# Fitting a minibinder to a HEAT repeat surface

How does a small protein hold on to a surface where oily side chains lie among charged ones? Covering nonpolar groups shields them from water, but covering a charge is costly unless it gains a partner. That is the problem posed by this site on a HEAT repeat domain-containing protein from Polyangiaceae.

Target sequence: MTTEARSETFQRFAQSVAGKRPDDRESVDVEALLALEKEERRAAEQMLIERIAADDWRAPPALALAECRGAVMPMKRALAGDASGRMKVAIALALEKLEAIDKADPIVADVLREGDPDSGLAAVVAAEEMKSPEIRDALAWSCLNHPSRTVRVSAGANLFYMAGLAEDPMAMDFRPIYIDLGEDDPAVRRRAFEQICDIVGMPPEVAG

The starting minibinder, 68 residues long: FDFEEFFKLLKKKYEEIVEELKEERDSKSIDYSERIKNWTDEDIKEFAEFEIELYYLRGVLKHFLYLR

Structure prediction before any mutation:
């Protein structure tokens, strides 16, 4: 095998990205990426751009942190194509950070409404730092309608946090309401949701 | 990402959640505690386990989405 004249730092970065399928527990070596300069930096960024087409949701955050504007069009193409919901969330946040879109909120809201458990939780995490009406409405819809218990409970917690009524979405003062959002009975979830609406000052009709 | 340190924090957090739920169950605030007033210790542990799983999943997702 021919070894390229690559730095030790580049080799550590490349190893962190290696593999046919990303491991959810293994991160891109961002420290190595950001230490690379010139040709090696561009090569590392190109490796990450290639991972976008492979639906590797680790790539968009790293590319945004690296300030890689060359990734903007590949990420936009993935959004229009076959990207998983989790990848769409990662792309939306990355494009927003690169100032290539105005805000990630519409994309994150759409992912919430798709109803996939893994993608939904990623969307809820992204939504923690958002304040727009479309995110609020998608979280409200999720409280009642998302098939995942974890997404329903987390969406409710985000509504309190978004309203400035909790320092932590898991704050003890609101747990009895969160418990009921986790229930299978839609009437129980509806009553809990209406309590949230009364407390945060939101019309329940926003959930549709 | 330091999973060992994260698991230590989660274990401590689990014990805190169990104690908080017991205090909520025993609270003098009748309106707030009515939903959990009749929970057994097993009900409390089950919900604490669910909540700790949420902390775990959210922590991992935050790391990957924001690289923090």
């Amino acid at each position: 095998m021919t070894t390229e004249a690559r730095s030790e730092t580049f080799q550590r970065f490349a190893q962190s990205v290696a593999g046919k399928r990303p491991d959810d527990r293994e991160s891109v070596d961002v420290e190595a990426l950001l230490a690379l300069e010139k040709e090696e930096r561009r090569a590392a960024e190109q490796m990450l751009i290639e991972r976008i087409a492979a639906d590797d949701w680790r790539a968009p955050p790293a590319l945004a942190l690296a300030e890689c504007r060359g990734a903007v069009m590949p990420m936009k193409r993935a959004l229009a194509g076959d990207a998983s919901g989790r990848m769409k969330v990662a792309i939306a946040l990355a494009l927003e950070k690169l100032e290539a879109i105005d805000k990630a909120d519409p994309i994150v809201a759409d992912v919430l409404r798709e109803g996939d458990p893994d993608s939904g939780l990623a969307a809820v995490v992204a939504a923690e730092e958002m304040k727009s009406p479309e995110i609020r409405d998608a979280l409200a819809w999720s409280c009642l309608n998302h098939p995942s218990r974890t997404v329903r409970v987390s969406a409710g917690a985000n509504l309190f946090y978004m309203a400035g009524l909790a320092e932590d979405p898991m704050a003890m003062d609101f747990r009895p309401i969160y418990i009921d959002l986790g229930e299978d009975d839609p009437a129980v979830r509806r009553r809990a949701f209406e309590q949230i609406c009364d407390i945060v000052g939101m019309p329940p009709e926003v959930a549709g | 990402f330091d999973f060992e340190e994260f698991f230590k924090l989660l274990k401590k957090k689990y014990e805190e959640i169990v104690e908080e739920l017991k205090e909520e169950r025993d609270s003098k605030s009748i309106d707030y505690s009515e939903r959990i007033k009749n929970w057994t210790d097993e009900d409390i542990k089950e919900f604490a386990e669910f909540e700790i799983e949420l902390y775990y999943l959210r922590g991992v997702l935050k790391h990957f989405l924001y690289l923090r």

The binder's third helix lies along the site, with its other helices and loops adding contacts. All structures and binding effects here are computational predictions, not experimental measurements. Each step makes a pair of binder substitutions in the best design so far and is compared with that design.

## Step 1: E24->R and F50->L

The predicted effect of E24->R with F50->L is unfavorable. In the first helix, E24 forms a salt bridge with target R175, whereas the like-charged arginine finds no lasting partner. In the third, F50 rests on target R149, T150 and V153, while the smaller leucine only grazes R149. Either loss could matter, and the starting design stays.

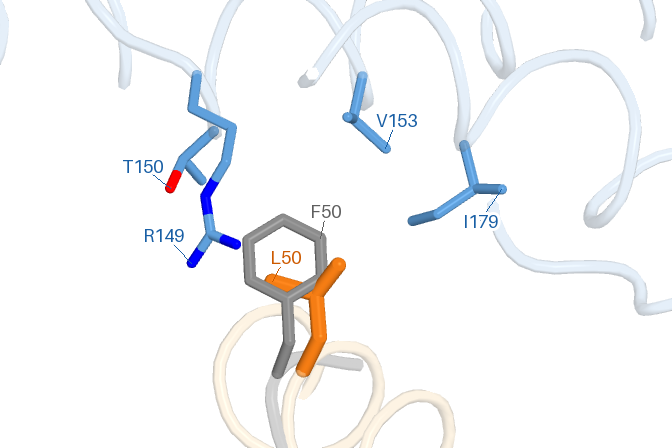
Binder F50->L beside target R149, T150, V153 and I179, with the old side chain gray, the new one orange and the target blue. Here and below, any dashes link polar atoms that lie close in one sampled model; the description keeps to bonds found in a majority of the models.

## Step 2: R35->Y and L65->I

With R35->Y and L65->I, predicted affinity sinks far below that of the best design so far. Tyrosine cannot keep the salt bridge from R35, in the second helix, to target D180. Binder L65, late in the third helix, fills a hydrophobic pocket of target W57, V89, A90, L93, A122 and V125. Isoleucine merely brushes target P61 and L93, perhaps because it branches closer to the backbone. Neither substitution is kept.

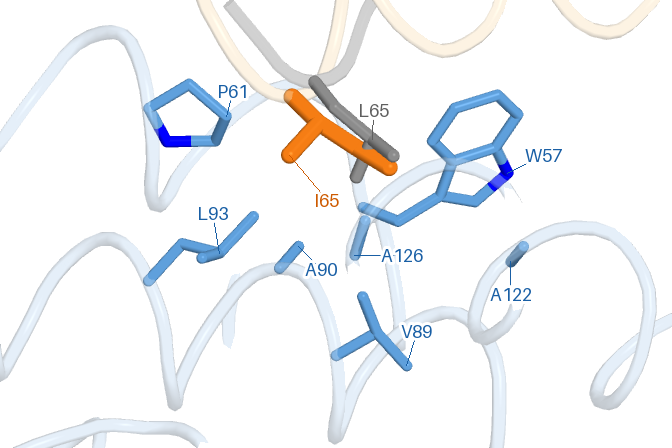
Binder L65->I among target W57, P61, V89, A90, L93, A122 and A126.

## Step 3: F50->H and L65->W

The F50->H, L65->W variant shows greatly reduced binding in the model and is dropped. Histidine gains a hydrogen bond to target T150 but leaves V153. Tryptophan reaches target P61 while losing A122 and V125, and binder K62 loses its salt bridge to target E128. The bulky ring may be displacing this end of the helix.

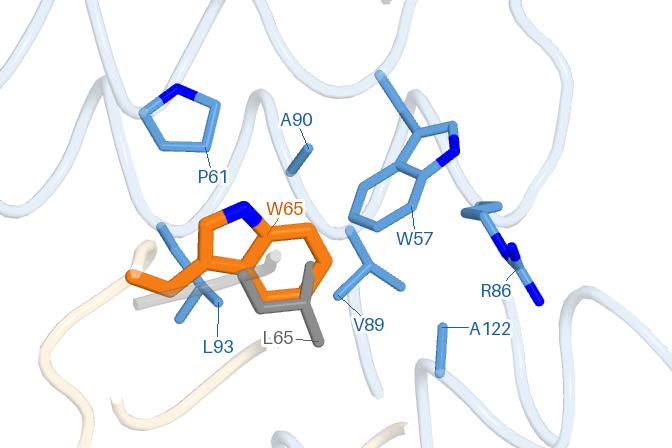
Binder L65->W among target W57, P61, R86, V89, A90, L93 and A122.

## Step 4: L57->E and H63->Y

L57->E and H63->Y likely make a much poorer binder. Both sit in the third helix. Glutamate keeps the leucine's contact with target L121 and adds a salt bridge to R86, while tyrosine preserves the hydrogen bond to target S27. These contacts do not explain the drop, though stripping water from a carboxylate beside L121 could be expensive. The starting design remains.

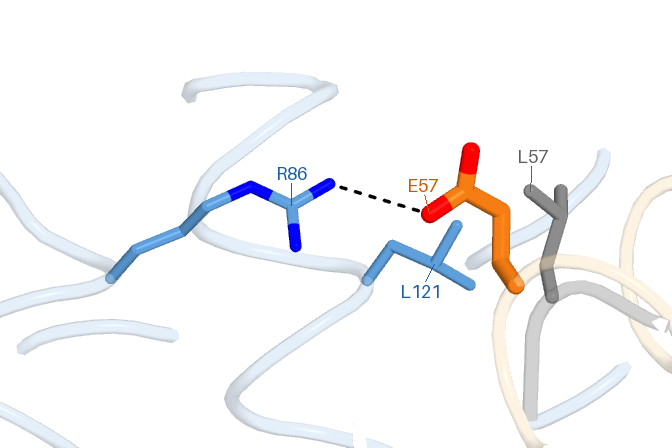
Binder L57->E beside target R86 and L121.

## Step 5: E51->R and R58->Q

With E51->R and R58->Q, the binder is predicted to rank far below the best design so far. Two third-helix salt bridges disappear: binder E51 to target R175, and binder R58 to target E128. The replacements form hydrogen bonds, arginine with target Y178 and the M170 backbone, glutamine with E128. These apparently fail to compensate, and a positive charge near R175 may add repulsion. The pair is discarded.

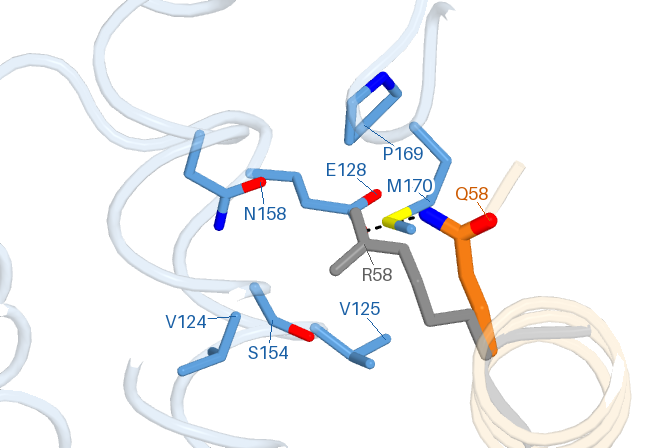
Binder R58->Q near target V124, V125, E128, S154, N158, P169 and M170.

## Step 6: K13->Q and Y55->M

The computed effect of K13->Q with Y55->M is favorable, and both are carried forward. Position 13, in the first helix, has no lasting target contact either way, and methionine gives up the packing of third-helix Y55 on target M170. Elsewhere, binder E24 settles against target P176, and binder Y32 meets target I177 and Q195. The substituted residues' own contacts do not explain the gain, which may be indirect.

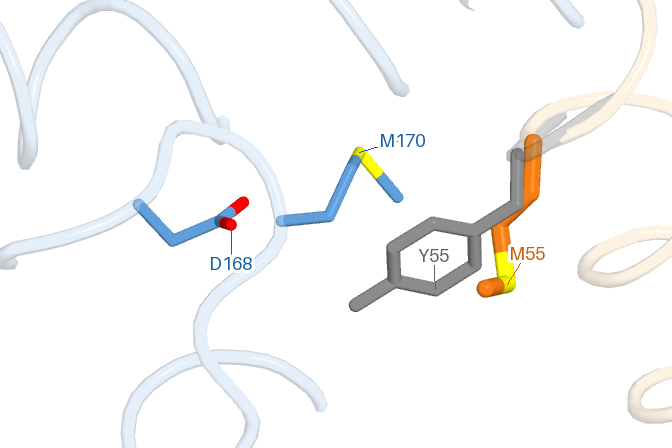
Binder Y55->M near target D168 and M170.

## Step 7: S33->V and L67->I

The S33->V, L67->I variant's predicted affinity falls below that of the best design so far. Loop residue S33 hydrogen bonds to target D180 and the P176 backbone, while valine, lacking a hydroxyl, loses touch. At the binder's tail, L67 lies on target V30, P61, A62 and L65, but isoleucine moves over to L93, V125 and A126. Either disruption could be responsible, and neither substitution stays.

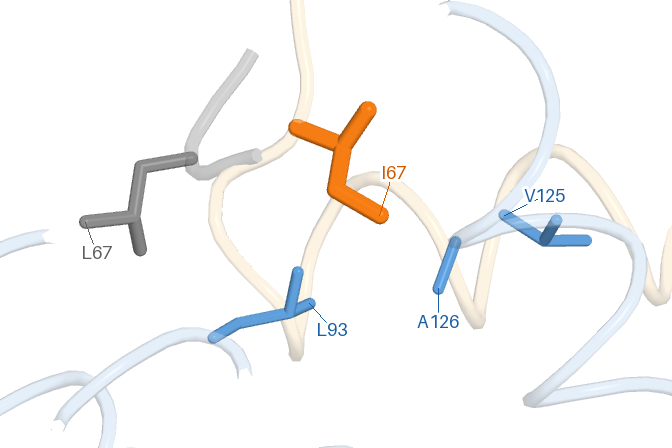
Binder L67->I near target L93, V125 and A126, with the old binder laid onto the new pose.

## Step 8: W39->V and L54->E

The W39->V, L54->E variant shows sharply reduced predicted binding and is set aside. Beforehand, loop residue W39 covers target I179, and third-helix L54 lies against target L121 and M170. The variant cannot be placed reliably on the target, so its contacts are unknown. Shrinking one hydrophobic side chain and charging another could each weaken the interface.

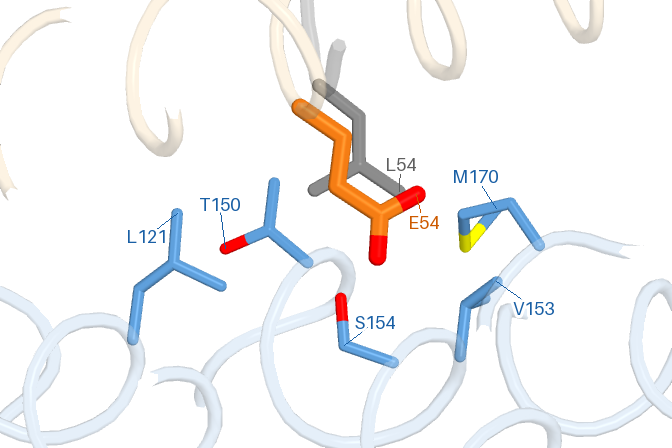
Binder L54->E near target L121, T150, V153, S154 and M170, with the variant laid onto the earlier design's pose.

## Step 9: E46->Y and L65->F

E46->Y and L65->F are expected to make a far poorer binder, so neither is kept. Tyrosine removes the third-helix charge that pairs with target R149, and phenylalanine enlarges the side chain in the pocket by target W57 and L93. Again no trustworthy bound arrangement emerges, leaving the cause uncertain.

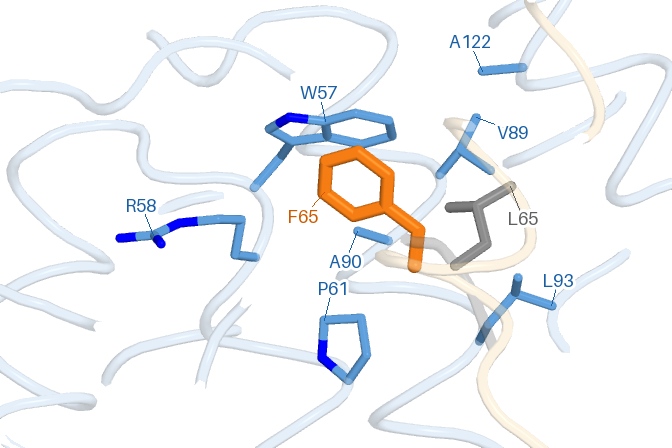
Binder L65->F near target W57, R58, P61, V89, A90, L93 and A122, with the variant laid onto the earlier design's pose.

## Step 10: E24->D and L65->F

With E24->D and L65->F, the binder likely ranks below the best design so far, which stays. The shorter aspartate keeps the salt bridge to target R175 but no longer packs on R175 or P176, and binder Y32 and S33 lose contacts too. Phenylalanine retains the leucine's pocket partners and adds target A122. The ring can therefore be accommodated, suggesting that E46->Y contributed to the larger loss in step 9.

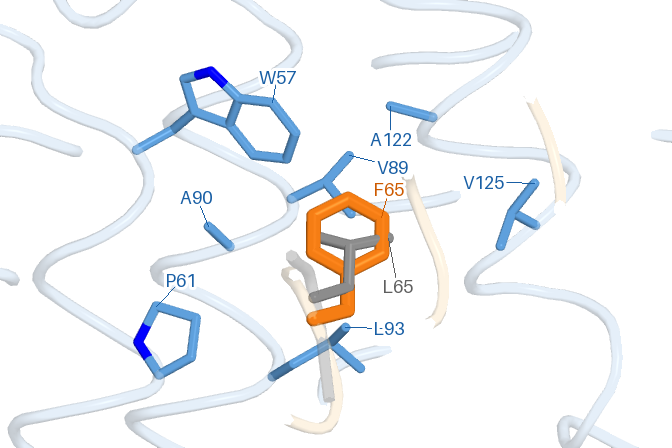
Binder L65->F among target W57, P61, V89, A90, L93, A122 and V125.

## Step 11: R35->S and R58->M

For R35->S with R58->M, the predicted effect is favorable, and both are carried forward. Serine trades salt bridges with target D180 and E183 for a hydrogen bond to D180. Nearby, the backbones of binder S33 and target P176 hydrogen bond, and binder E34 pairs with target R191. Methionine gives up the bridge to target E128 but spreads over L121, V125, S154 and M170, a largely nonpolar patch suited to its flexible chain. Either substitution could supply the gain.

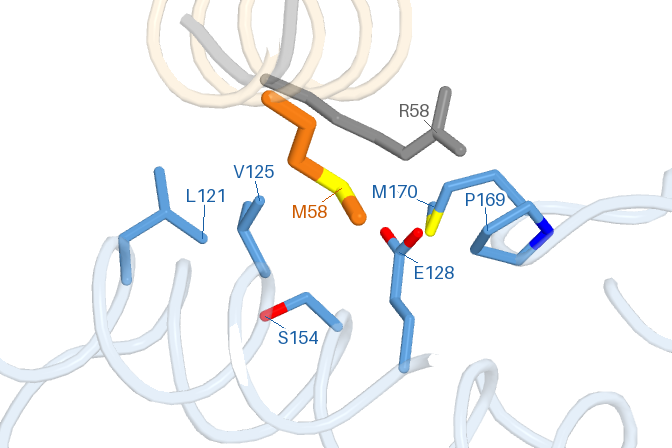
Binder R58->M among target L121, V125, E128, S154, P169 and M170.

## Step 12: W39->M and K62->R

Predicted affinity for the W39->M, K62->R variant stays about level with the best design so far. Methionine still covers target I179. Arginine, in the third helix, does what lysine did, lying on target V125 and pairing with E128. Each seems to preserve the relevant chemistry, but the pair is not adopted.

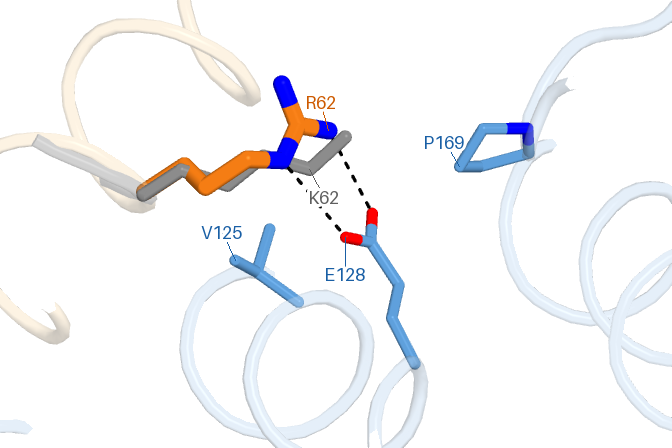
Binder K62->R beside target V125, E128 and P169.

## Step 13: M58->R and K62->R

The M58->R, K62->R variant shows essentially unchanged binding in the model. Arginine at 58 regains the salt bridge to target E128 and keeps V125 and M170, but leaves L121 and S154. Position 62 keeps its partners. Charge pairing may roughly offset the lost packing, and the step 11 design stays.

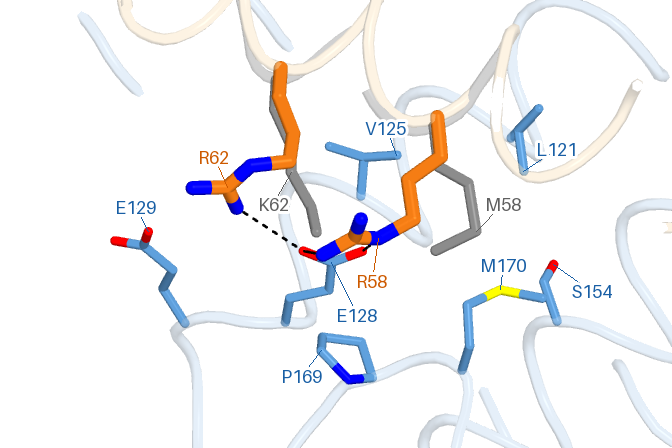
Binder M58->R and K62->R near target L121, V125, E128, E129, S154, P169 and M170.

## Step 14: E24->I and M58->R

E24->I and M58->R likely leave the binder on par with the best design so far, and are not kept. By now E24 only packs on target P176, a job isoleucine can also do. Arginine at 58 again exchanges packing for target E128. This second tie hints that R35->S mattered in step 11, although it is never tested alone.

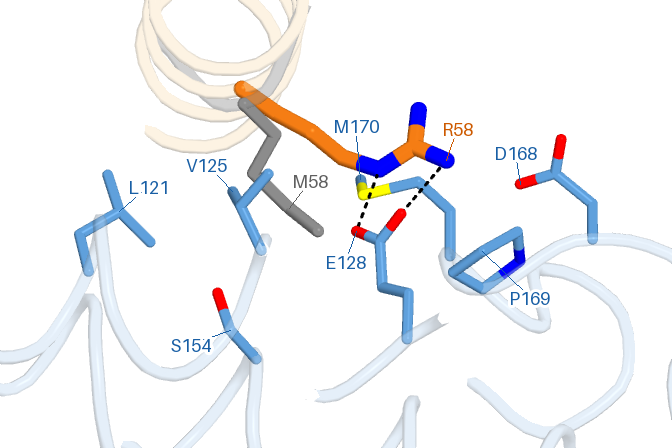
Binder M58->R near target L121, V125, E128, S154, D168, P169 and M170.

## Step 15: W39->F and F64->L

With W39->F and F64->L, the binder is predicted to rank alongside the best design so far, which stays. Phenylalanine keeps target I179 covered. In the third helix, leucine holds on to target W57 and adds S27, but releases R25, E26 and R58. The full reach of the F64 ring appears dispensable here.

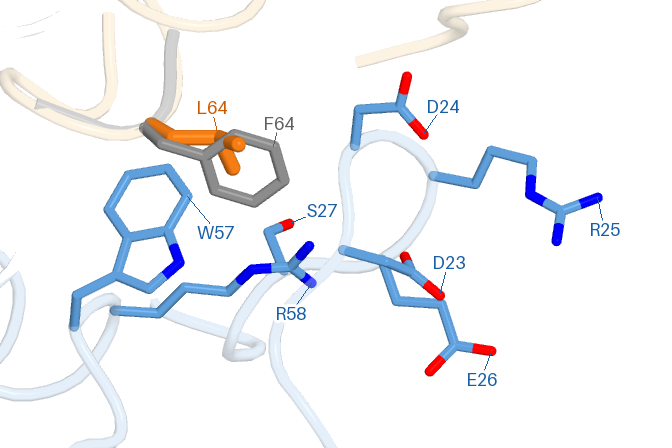
Binder F64->L near target D23, D24, R25, E26, S27, W57 and R58.

## Step 16: D31->Y and K62->R

The modelled effect of D31->Y with K62->R is favorable, and both are carried forward. Loop residue D31 only skims target R191. Tyrosine lies across target I177, Q195, D198 and I199 and hydrogen bonds to D198, offering a ring to the nonpolar groups and a hydroxyl to the acid. Binder Y32 shifts toward target R191. Since K62->R keeps the same partners and featured in two ties, the tyrosine is the likelier source of the gain.

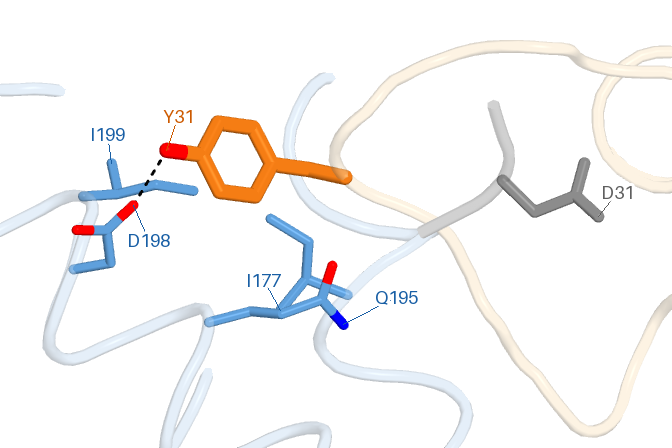
Binder D31->Y near target I177, Q195, D198 and I199, with the old binder laid onto the new pose.

## Step 17: Y32->R and Y66->F

The Y32->R, Y66->F variant's predicted affinity stays roughly level, and it is not adopted. Arginine loses the loop's hydrogen bonds from position 32 to target R191 and Q195. At the end of the third helix, phenylalanine loses a hydrogen bond to the target A126 backbone but keeps the packing on L93, A126 and E129, adding V125. A restored salt bridge from binder E34 to target R191 may help compensate.

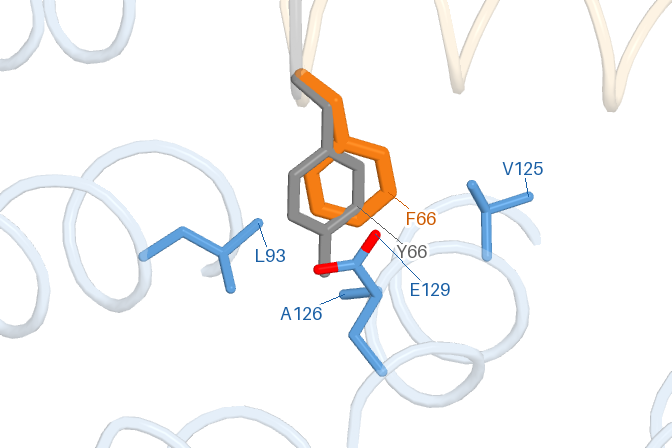
Binder Y66->F beside target L93, V125, A126 and E129.

## What this target wants

The best design overall comes from step 16 and carries K13->Q, D31->Y, R35->S, Y55->M, R58->M and K62->R. It is predicted to bind far better than the start, with a confidently modelled interface.

Its sequence: FDFEEFFKLLKKQYEEIVEELKEERDSKSIYYSESIKNWTDEDIKEFAEFEIELMYLMGVLRHFLYLR

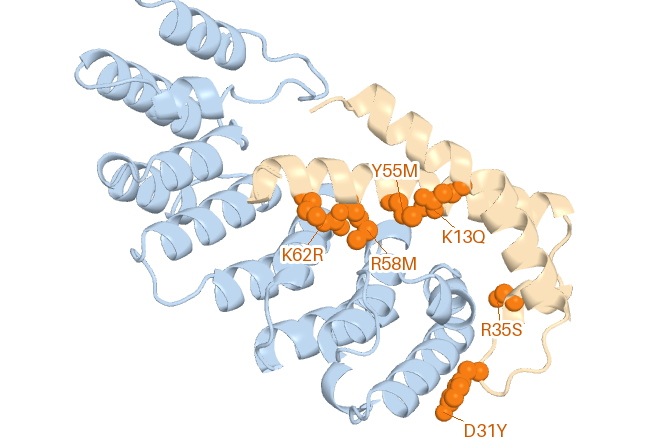
The final complex, with the target pale blue, the binder pale orange and side chains that differ from the start as orange spheres.

Because substitutions come in pairs, preferences at single positions are inferences. The predictions favor a hydrophobic face on the binder's third helix, built from F50, L54, L57, L61 and L65. Leucine looks best at 65, in the pocket by target W57 and L93, since variants with isoleucine, phenylalanine or tryptophan all fare worse. Around this face they favor complementary charges: binder E46 and E51 facing target R149 and R175, and lysine or arginine at 62 facing target E128. Position 58 accepts methionine or arginine.

In and beside the binder's first loop, they favor tyrosine at 31 over target I177 and I199, and serines at 33 and 35 hydrogen bonding to target D180. Position 39 can cover target I179 with tryptophan, phenylalanine or methionine, and positions 32, 64 and 66 allow some variation.

The predictions argue against acids at binder positions 54 and 57, arginine at 24 or 51 near target R175, and leucine or histidine in place of F50. They also disfavor valine at 33 or 39 and isoleucine at 65 or 67, all side chains that branch close to the backbone.